# Substitutions in a minibinder against MsrA

The target is bacterial peptide methionine sulfoxide reductase MsrA.

Target sequence: MEIAILGLGCFWGPEIKFSKLDGVIKTEVGYCGGNNVQTSYKEVCTGETNHAEVVKLDFDPEIISYEEIIKYFFEFHDPTTLNSQGPDFGTQYRSEIFYLNDKQKIIAEKILNEENKKLSGKVVTKISVVKNYCPAEEYHQKYLEKR

Starting binder sequence: QSPEEIMFEAMEIFAESGKEVLSDPKSLKILDEIQKAVKERDMKESSRLFRELIKRMSPEEFDELFRYMKERGAGSIFFSVMRFVFSEAQQQ

A model of the two together, with the target as the first chain:
């Protein structure tokens, strides 16, 4: 069992997309990369904590690899829009890969470089060590399935 | 109907809901100012006043307003207004 933490805009849509992949066992939406160990949707919305909205994936690496997950990450959003995704503007909607170990960092950098060549150097995705992950409120978890 | 008009209607629903849930006099005054700015179709002032209101609300008030709106089928309106008004501020 391995964990991936990915920021690719508003976390509702991506959670559903990742949850449908074979080998993804559990999804959770949350906040990551900001200044506070604990935060809330209200605080993150202001932009003051510098947290990104993220999807945390628990996956079986014998069924789906971290490399495959990062390729899906780049397919599921626009990695060229700084501090935004579609109509959502703010640092919480930034494209960012939060690695948990050096192997993940190396794989993420490799794939980012490949995508950046395809997109003429316009990829703005950050690759950072995981910092201050905080689960989002229960009402955000699998929101599109429960509405 | 334009995207801007859709947002003004969402803001009106949010403000009406806020008046049913919030009891703090300063928050109620801000809600009255929001309704006036929405009626005048002043998006910049409406957004500024919403940000002021949200920042003033306690965590308990915030959760209660969301629950109130969700029970009435307006949960998506709650989040749409939240995303819009703070997105505008971050573009500044």
């Amino acid at each position: 069992m391995e964990i991936a933490i990915l920021g690719l805009g508003c976390f509702w849509g991506p959670e559903i997309k990742f949850s449908k992949l074979d080998g993804v066992i559990k999804t959770e939406v949350g906040y990551c990369g900001g200044n506070n160990v604990q935060t809330s949707y209200k605080e993150v919305c202001t932009g003051e904590t510098n947290h990104a909205e993220v999807v945390k994936l628990d996956f079986d690496p014998e069924i789906i690899s971290y490399e495959e997950i990062i390729k899906y990450f780049f397919e599921f959003h626009d990695p060229t829009t700084l501090n935004s995704q579609g109509p959502d503007f703010g640092t919480q909607y930034r494209s960012e890969i939060f690695y948990l170990n050096d192997k993940q960092k190396i794989i993420a950098e490799k794939i980012l470089n490949e995508e950046n060549k395809k997109l003429s150097g316009k990829v703005v995705t950050k690759i950072s060590v995981v910092k201050n992950y905080c689960p989002a409120e229960e009402y955000h978890q699998k929101y599109l399935e429960k509405r | 109907q334009s995207p801007e008009e859709i947002m003004f209607e969402a803001m009106e629903i949010f403000a009406e809901s806020g008046k049913e849930v919030l009891s703090d006099p300063k928050s109620l005054k801000i809600l009255d100012e929001i309704q006036k700015a929405v009626k005048e179709r002043d998006m910049k002032e409406s957004s500024r006043l919403f940000r002021e209101l949200i920042k003033r609300m306690s965590p308990e008030e915030f959760d209660e307003l969301f629950r109130y709106m969700k029970e009435r089928g307006a949960g998506s309106i709650f989040f749409s207004v939240m995303r819009f008004v703070f997105s505008e501020a971050q573009q500044q």

All structures and outcomes here are computed predictions, and no binding has been measured.

## Trial 1: S to Y at position 87

The starting design, the first incumbent, cannot be placed reliably on the target, so its S87, in helix 5, has no assignable partner. With tyrosine, the predicted association deteriorates. The placement stays uncertain, leaving no contacts to explain the loss.

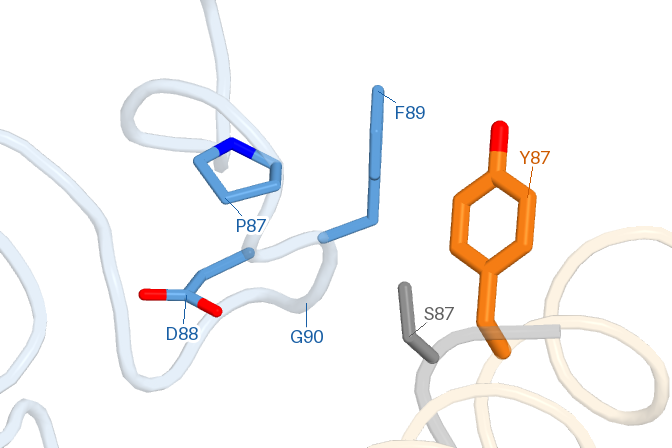
S to Y at binder position 87, with the old side chain gray, the new one orange, and target P87, D88, F89 and G90 blue. These views use one predicted model apiece and draw its polar contacts as dashes; the text counts only contacts that most of the models share.

## Trial 2: S to M at position 87

The same serine becomes methionine. This mutant's modelled binding is diminished. Again no dependable complex emerges, though both results hint that larger side chains suit this position poorly.

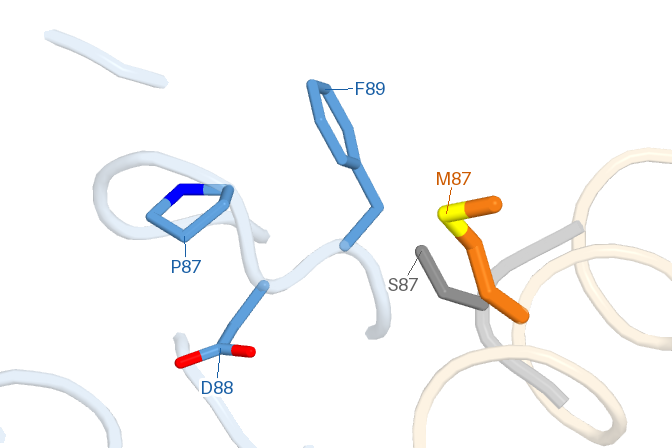
S to M at binder position 87, with target P87, D88 and F89.

## Trial 3: S to E at position 76

Binder S76, also in helix 5, likewise has no assignable partner. Set against the incumbent, the glutamate variant is far superior in predicted binding, and replaces it. The binder now adopts a defined position, with E76 forming a salt bridge to target R147. Pairing these opposite charges probably anchors the helix in a way that short, neutral serine cannot.

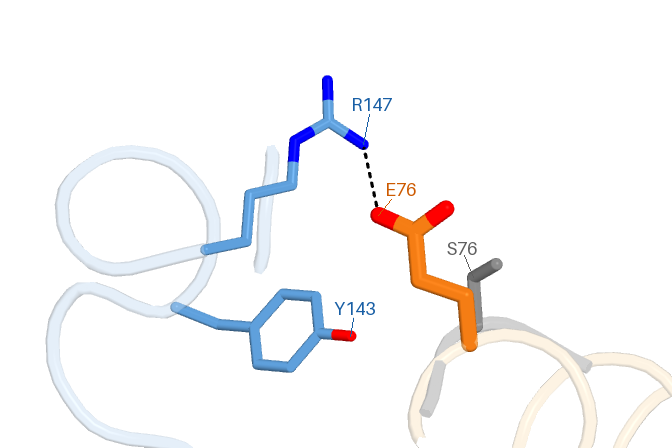
S to E at binder position 76, with target Y143 and R147.

## Trial 4: G to A at position 75, Q to V at position 91

In helix 5, binder G75 grazes target Y143, and binder Q91 rests on target F89. With alanine and valine, the binder is predicted to bind less tightly. Both new residues keep the old contacts, which leaves the decline unexplained.

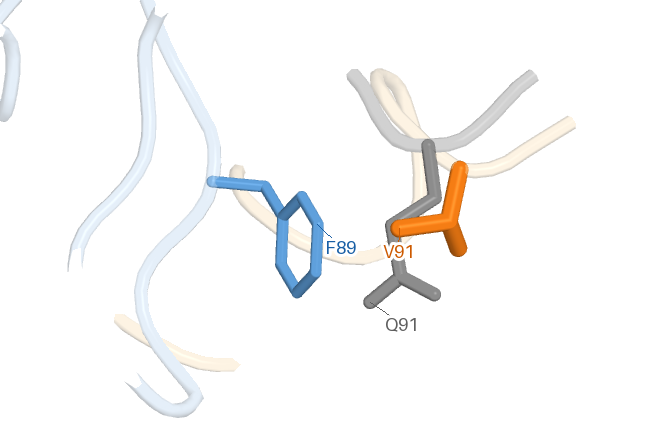
Q to V at binder position 91, with target F89.

## Trial 5: I to Y at position 54, Q to H at position 90

Binder I54, in helix 3, hydrogen-bonds through its backbone to target K42. Binder Q90, in helix 5, lies against target F89 and G90 and hydrogen-bonds to target Q92 and the T91 backbone. Versus the incumbent, the variant is computed to bind far more weakly. It no longer docks reliably. Either ring might disrupt a close fit, but their effects cannot be separated.

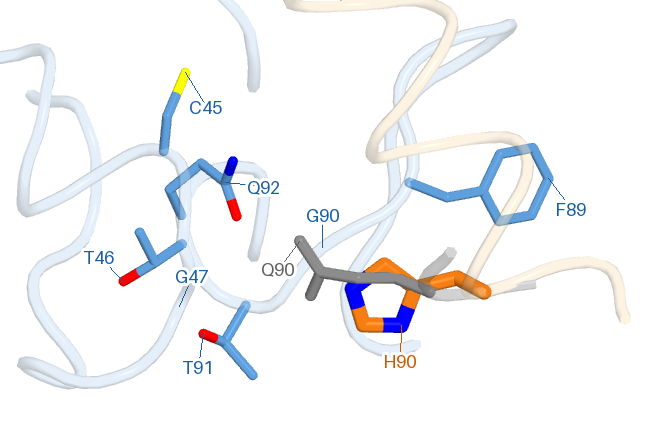
Q to H at binder position 90, with target residues including F89, G90, T91 and Q92.

## Trial 6: F to R at position 66, Q to K at position 90

Binder F66, in helix 4, leans on target Y139, while binder Q90 meets the target loop from F89 to Q92. With arginine and lysine, the predicted association roughly holds, and the incumbent stays.

Both long side chains retain the packing, and K90 hydrogen-bonds to the target's T46 backbone in place of T91 and Q92. Binder M82 and R83 lose contact with target Y41 and C10, respectively. The new bond may offset these losses.

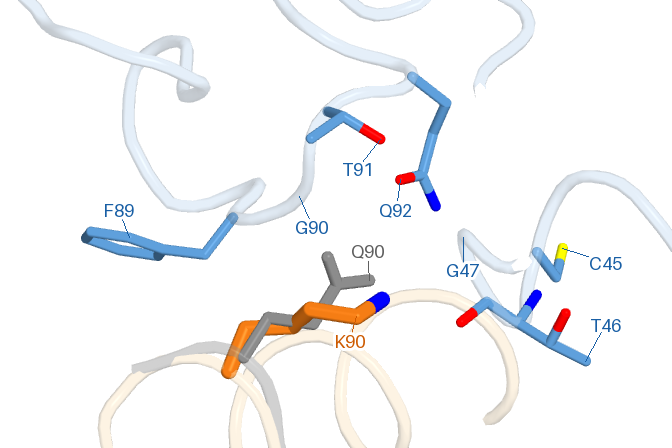
Q to K at binder position 90, with target residues including T46, F89 and G90.

## Trial 7: F to Y at position 62, S to A at position 87

Binder F62, in helix 4, sits against target Y41 and K42. Binder S87 touches target F89 and hydrogen-bonds to its backbone. The double mutant's computed binding is reduced.

Y62 keeps only target K42, and A87, lacking a hydroxyl, loses the bond and merely brushes target F89. Binder I54 gains packing against target K42, but binder F79 and R83 part from target Y143 and C10, respectively. Either substitution could be responsible.

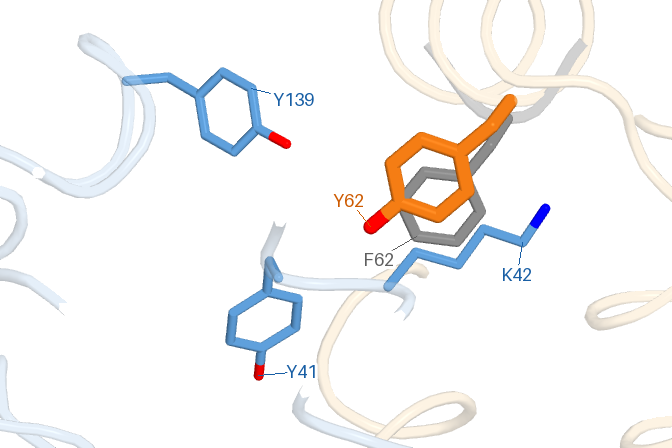
F to Y at binder position 62, with target Y41, K42 and Y139.

## Trial 8: F to H at position 66, M to V at position 82

Binder F66 contacts target Y139, and binder M82, in helix 5, spans target Y41 and C45. The variant's predicted binding is practically indistinguishable from that of the incumbent, which remains. H66 still meets target Y139, the shorter V82 reaches only target C45, and binder R83 trades target C10 for W12. The changes may be individually minor or may cancel.

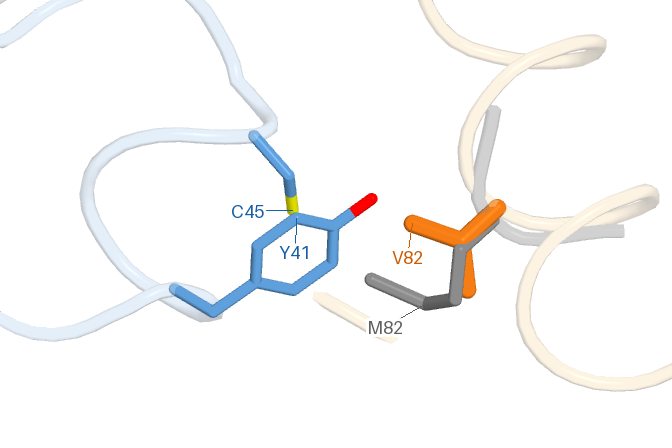
M to V at binder position 82, with target Y41 and C45.

## Trial 9: F to H at position 66, Q to R at position 91

Binder F66 and Q91 lie against the rings of target Y139 and F89, respectively. With histidine and arginine, the binder is expected to bind much less tightly. Its placement becomes uncertain. Since H66 is tolerated in trial 8, suspicion falls on the new positive charge at position 91, though arginine is not tested alone.

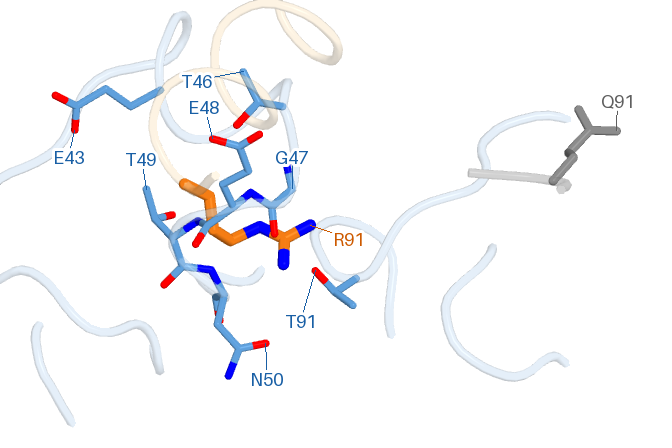
Q to R at binder position 91, overlaid on the earlier design's pose, with target residues including E43, T46, E48 and T91.

## Trial 10: P to Q at position 59, M to V at position 82

Binder P59, in helix 4, scarcely reaches target K42, while binder M82 covers target Y41 and C45. Versus the incumbent, the variant is predicted to bind more tightly, and both substitutions carry forward.

Q59 hydrogen-bonds to target S40 and lies along K42. V82 retains target C45, and binder R83 adds contact with target W12. Glutamine's amide offers bonding that proline cannot and plausibly drives the gain, although valine may contribute.

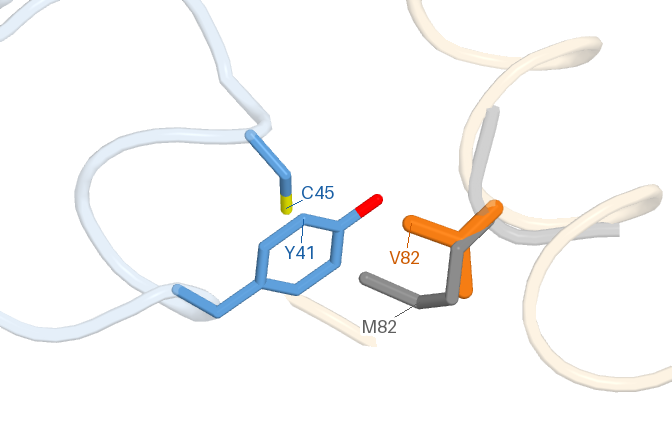
M to V at binder position 82, beside target Y41 and C45.

## Trial 11: Q to L at position 91

Binder Q91 still rests on target F89. With leucine, the modelled association holds, and the incumbent is retained. L91 keeps that contact, while binder E76 and R83 add packing against target R147 and Y93, respectively, without evident benefit. The glutamine amide seems dispensable here.

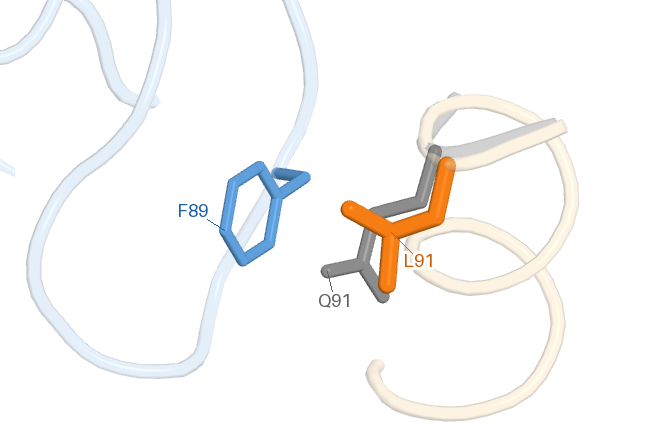
Q to L at binder position 91, with target F89.

## Trial 12: Q to F at position 91

The same glutamine, beside target F89, becomes aromatic. The mutant's predicted binding is preserved, and the incumbent stands. The new ring also meets target F89, suggesting that extra hydrophobic surface earns little at this end of the helix.

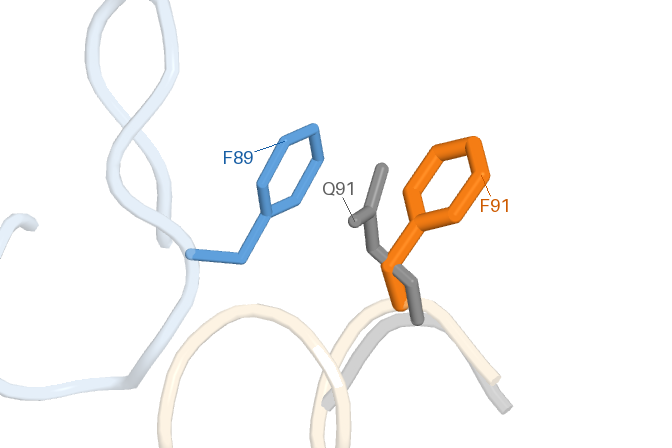
Q to F at binder position 91, with target F89.

## Trial 13: S to T at position 58, G to D at position 75

Binder S58, in a loop, skims target K42, and binder G75 hardly meets target Y143. Set against the incumbent, the variant is superior in computed binding, and both substitutions are kept.

T58 remains marginal, whereas D75 hydrogen-bonds to target Y143. A carboxylate is a good acceptor for a tyrosine hydroxyl, and the alanine of trial 4 offers no such group. Aspartate is therefore the likelier contributor, though it is not isolated.

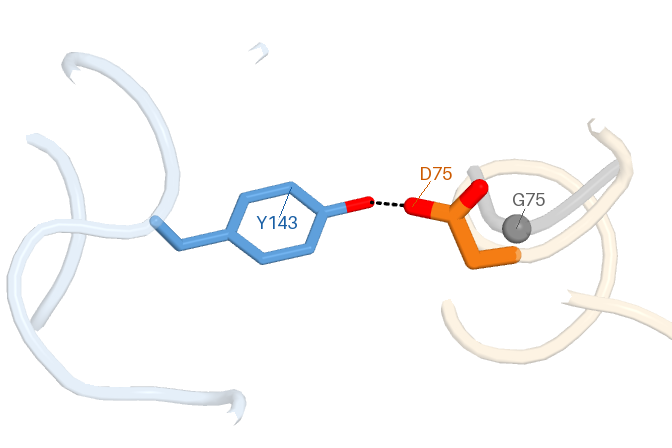
G to D at binder position 75, with target Y143.

## Trial 14: F to Y at position 62, R to W at position 83

Binder F62 abuts target Y41 and K42. Binder R83, in helix 5, touches target C10 and forms a salt bridge with target D88. With tyrosine and tryptophan, the predicted association deteriorates sharply. No reliable arrangement remains. Losing the charge pair is a plausible cause, but Y62 also features in the decline of trial 7.

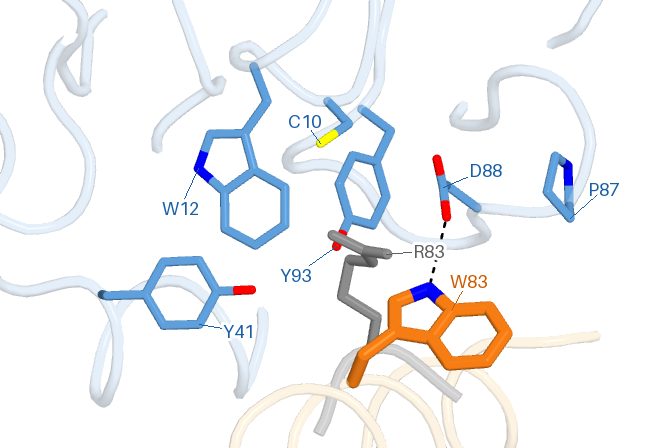
R to W at binder position 83, with target residues including C10, W12 and D88.

## Trial 15: A to K at position 10, F to H at position 66

Binder A10, in helix 1, has no persistent target partner, while binder F66 leans on target Y139. With lysine and histidine, the binder is modelled as binding less tightly. K10 finds no lasting partner either, and H66 keeps target Y139, but binder E76 loses its packing against target Y143. That indirect loss may matter, though its source is unclear.

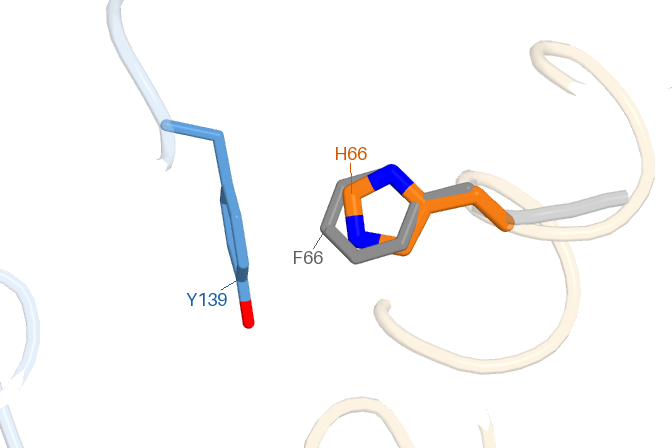
F to H at binder position 66, with target Y139.

## Trial 16: Q to S at position 90

In this incumbent, binder Q90 lies against target F89 and G90 without its earlier hydrogen bonds. By comparison, the serine variant is predicted to bind more weakly. S90 makes no lasting contact, binder S87 loses both its bond and its packing with target F89, and binder R83 leaves target C10. Serine is probably too short to support this end of the helix, whereas lysine in trial 6 reaches the target.

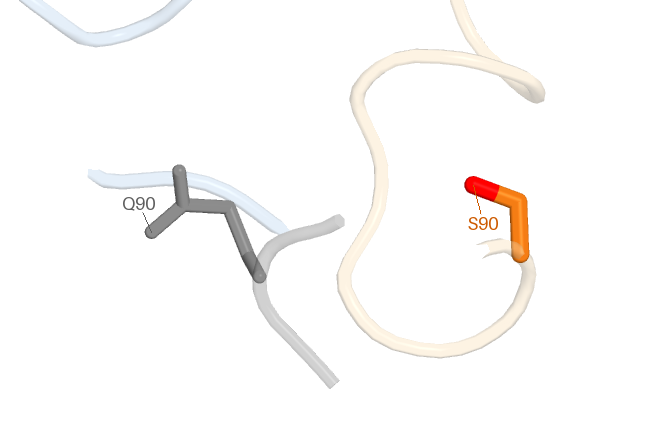
Q to S at binder position 90, with the old binder overlaid on the new pose and no target residue near enough to draw.

## The final design

The best design overall comes from trial 13. It carries T58, Q59, D75, E76 and V82, has a confidently modelled interface, and is predicted to bind far better than the start.

Final sequence: QSPEEIMFEAMEIFAESGKEVLSDPKSLKILDEIQKAVKERDMKESSRLFRELIKRMTQEEFDELFRYMKERGADEIFFSVVRFVFSEAQQQ

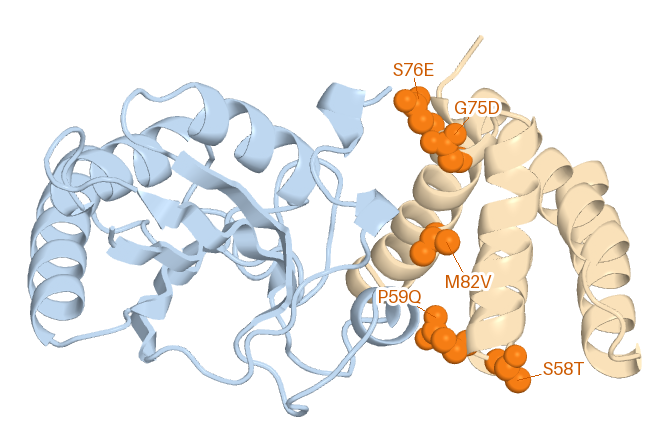
The final complex, with the target pale blue, the binder pale orange, and side chains that differ from the start as orange spheres.

## What the target wants from a binder

The predictions favor an interface carried mainly by binder helix 5, with complementary charges. The clearest preference is for glutamate at position 76, opposite target R147. Paired substitutions also support arginine at 83 for target D88, an acceptor at 75 for target Y143 and, in helix 4, a hydrogen-bonding side chain at 59 for target S40.

Aromatic residues supply much of the modelled packing. Binder F79 meets target W12, Y41, Y139, H140 and Y143, and binder F86 covers target C45 and T46, though neither is varied. Binder F62 rests on target Y41 and K42, and binder F66 on target Y139. Target K42 also bonds to the binder backbone at 54 and 57, and target E48 pairs with binder K55.

Around target F89, the predictions favor a small hydroxyl at binder position 87 and a long polar side chain at 90, while 91 accepts glutamine, leucine or phenylalanine. They disfavor shortening 90 and, at least in the starting design, enlarging 87. Binder Y54, Y62, W83, H90 and R91 also warrant caution, although each is seen only alongside another substitution.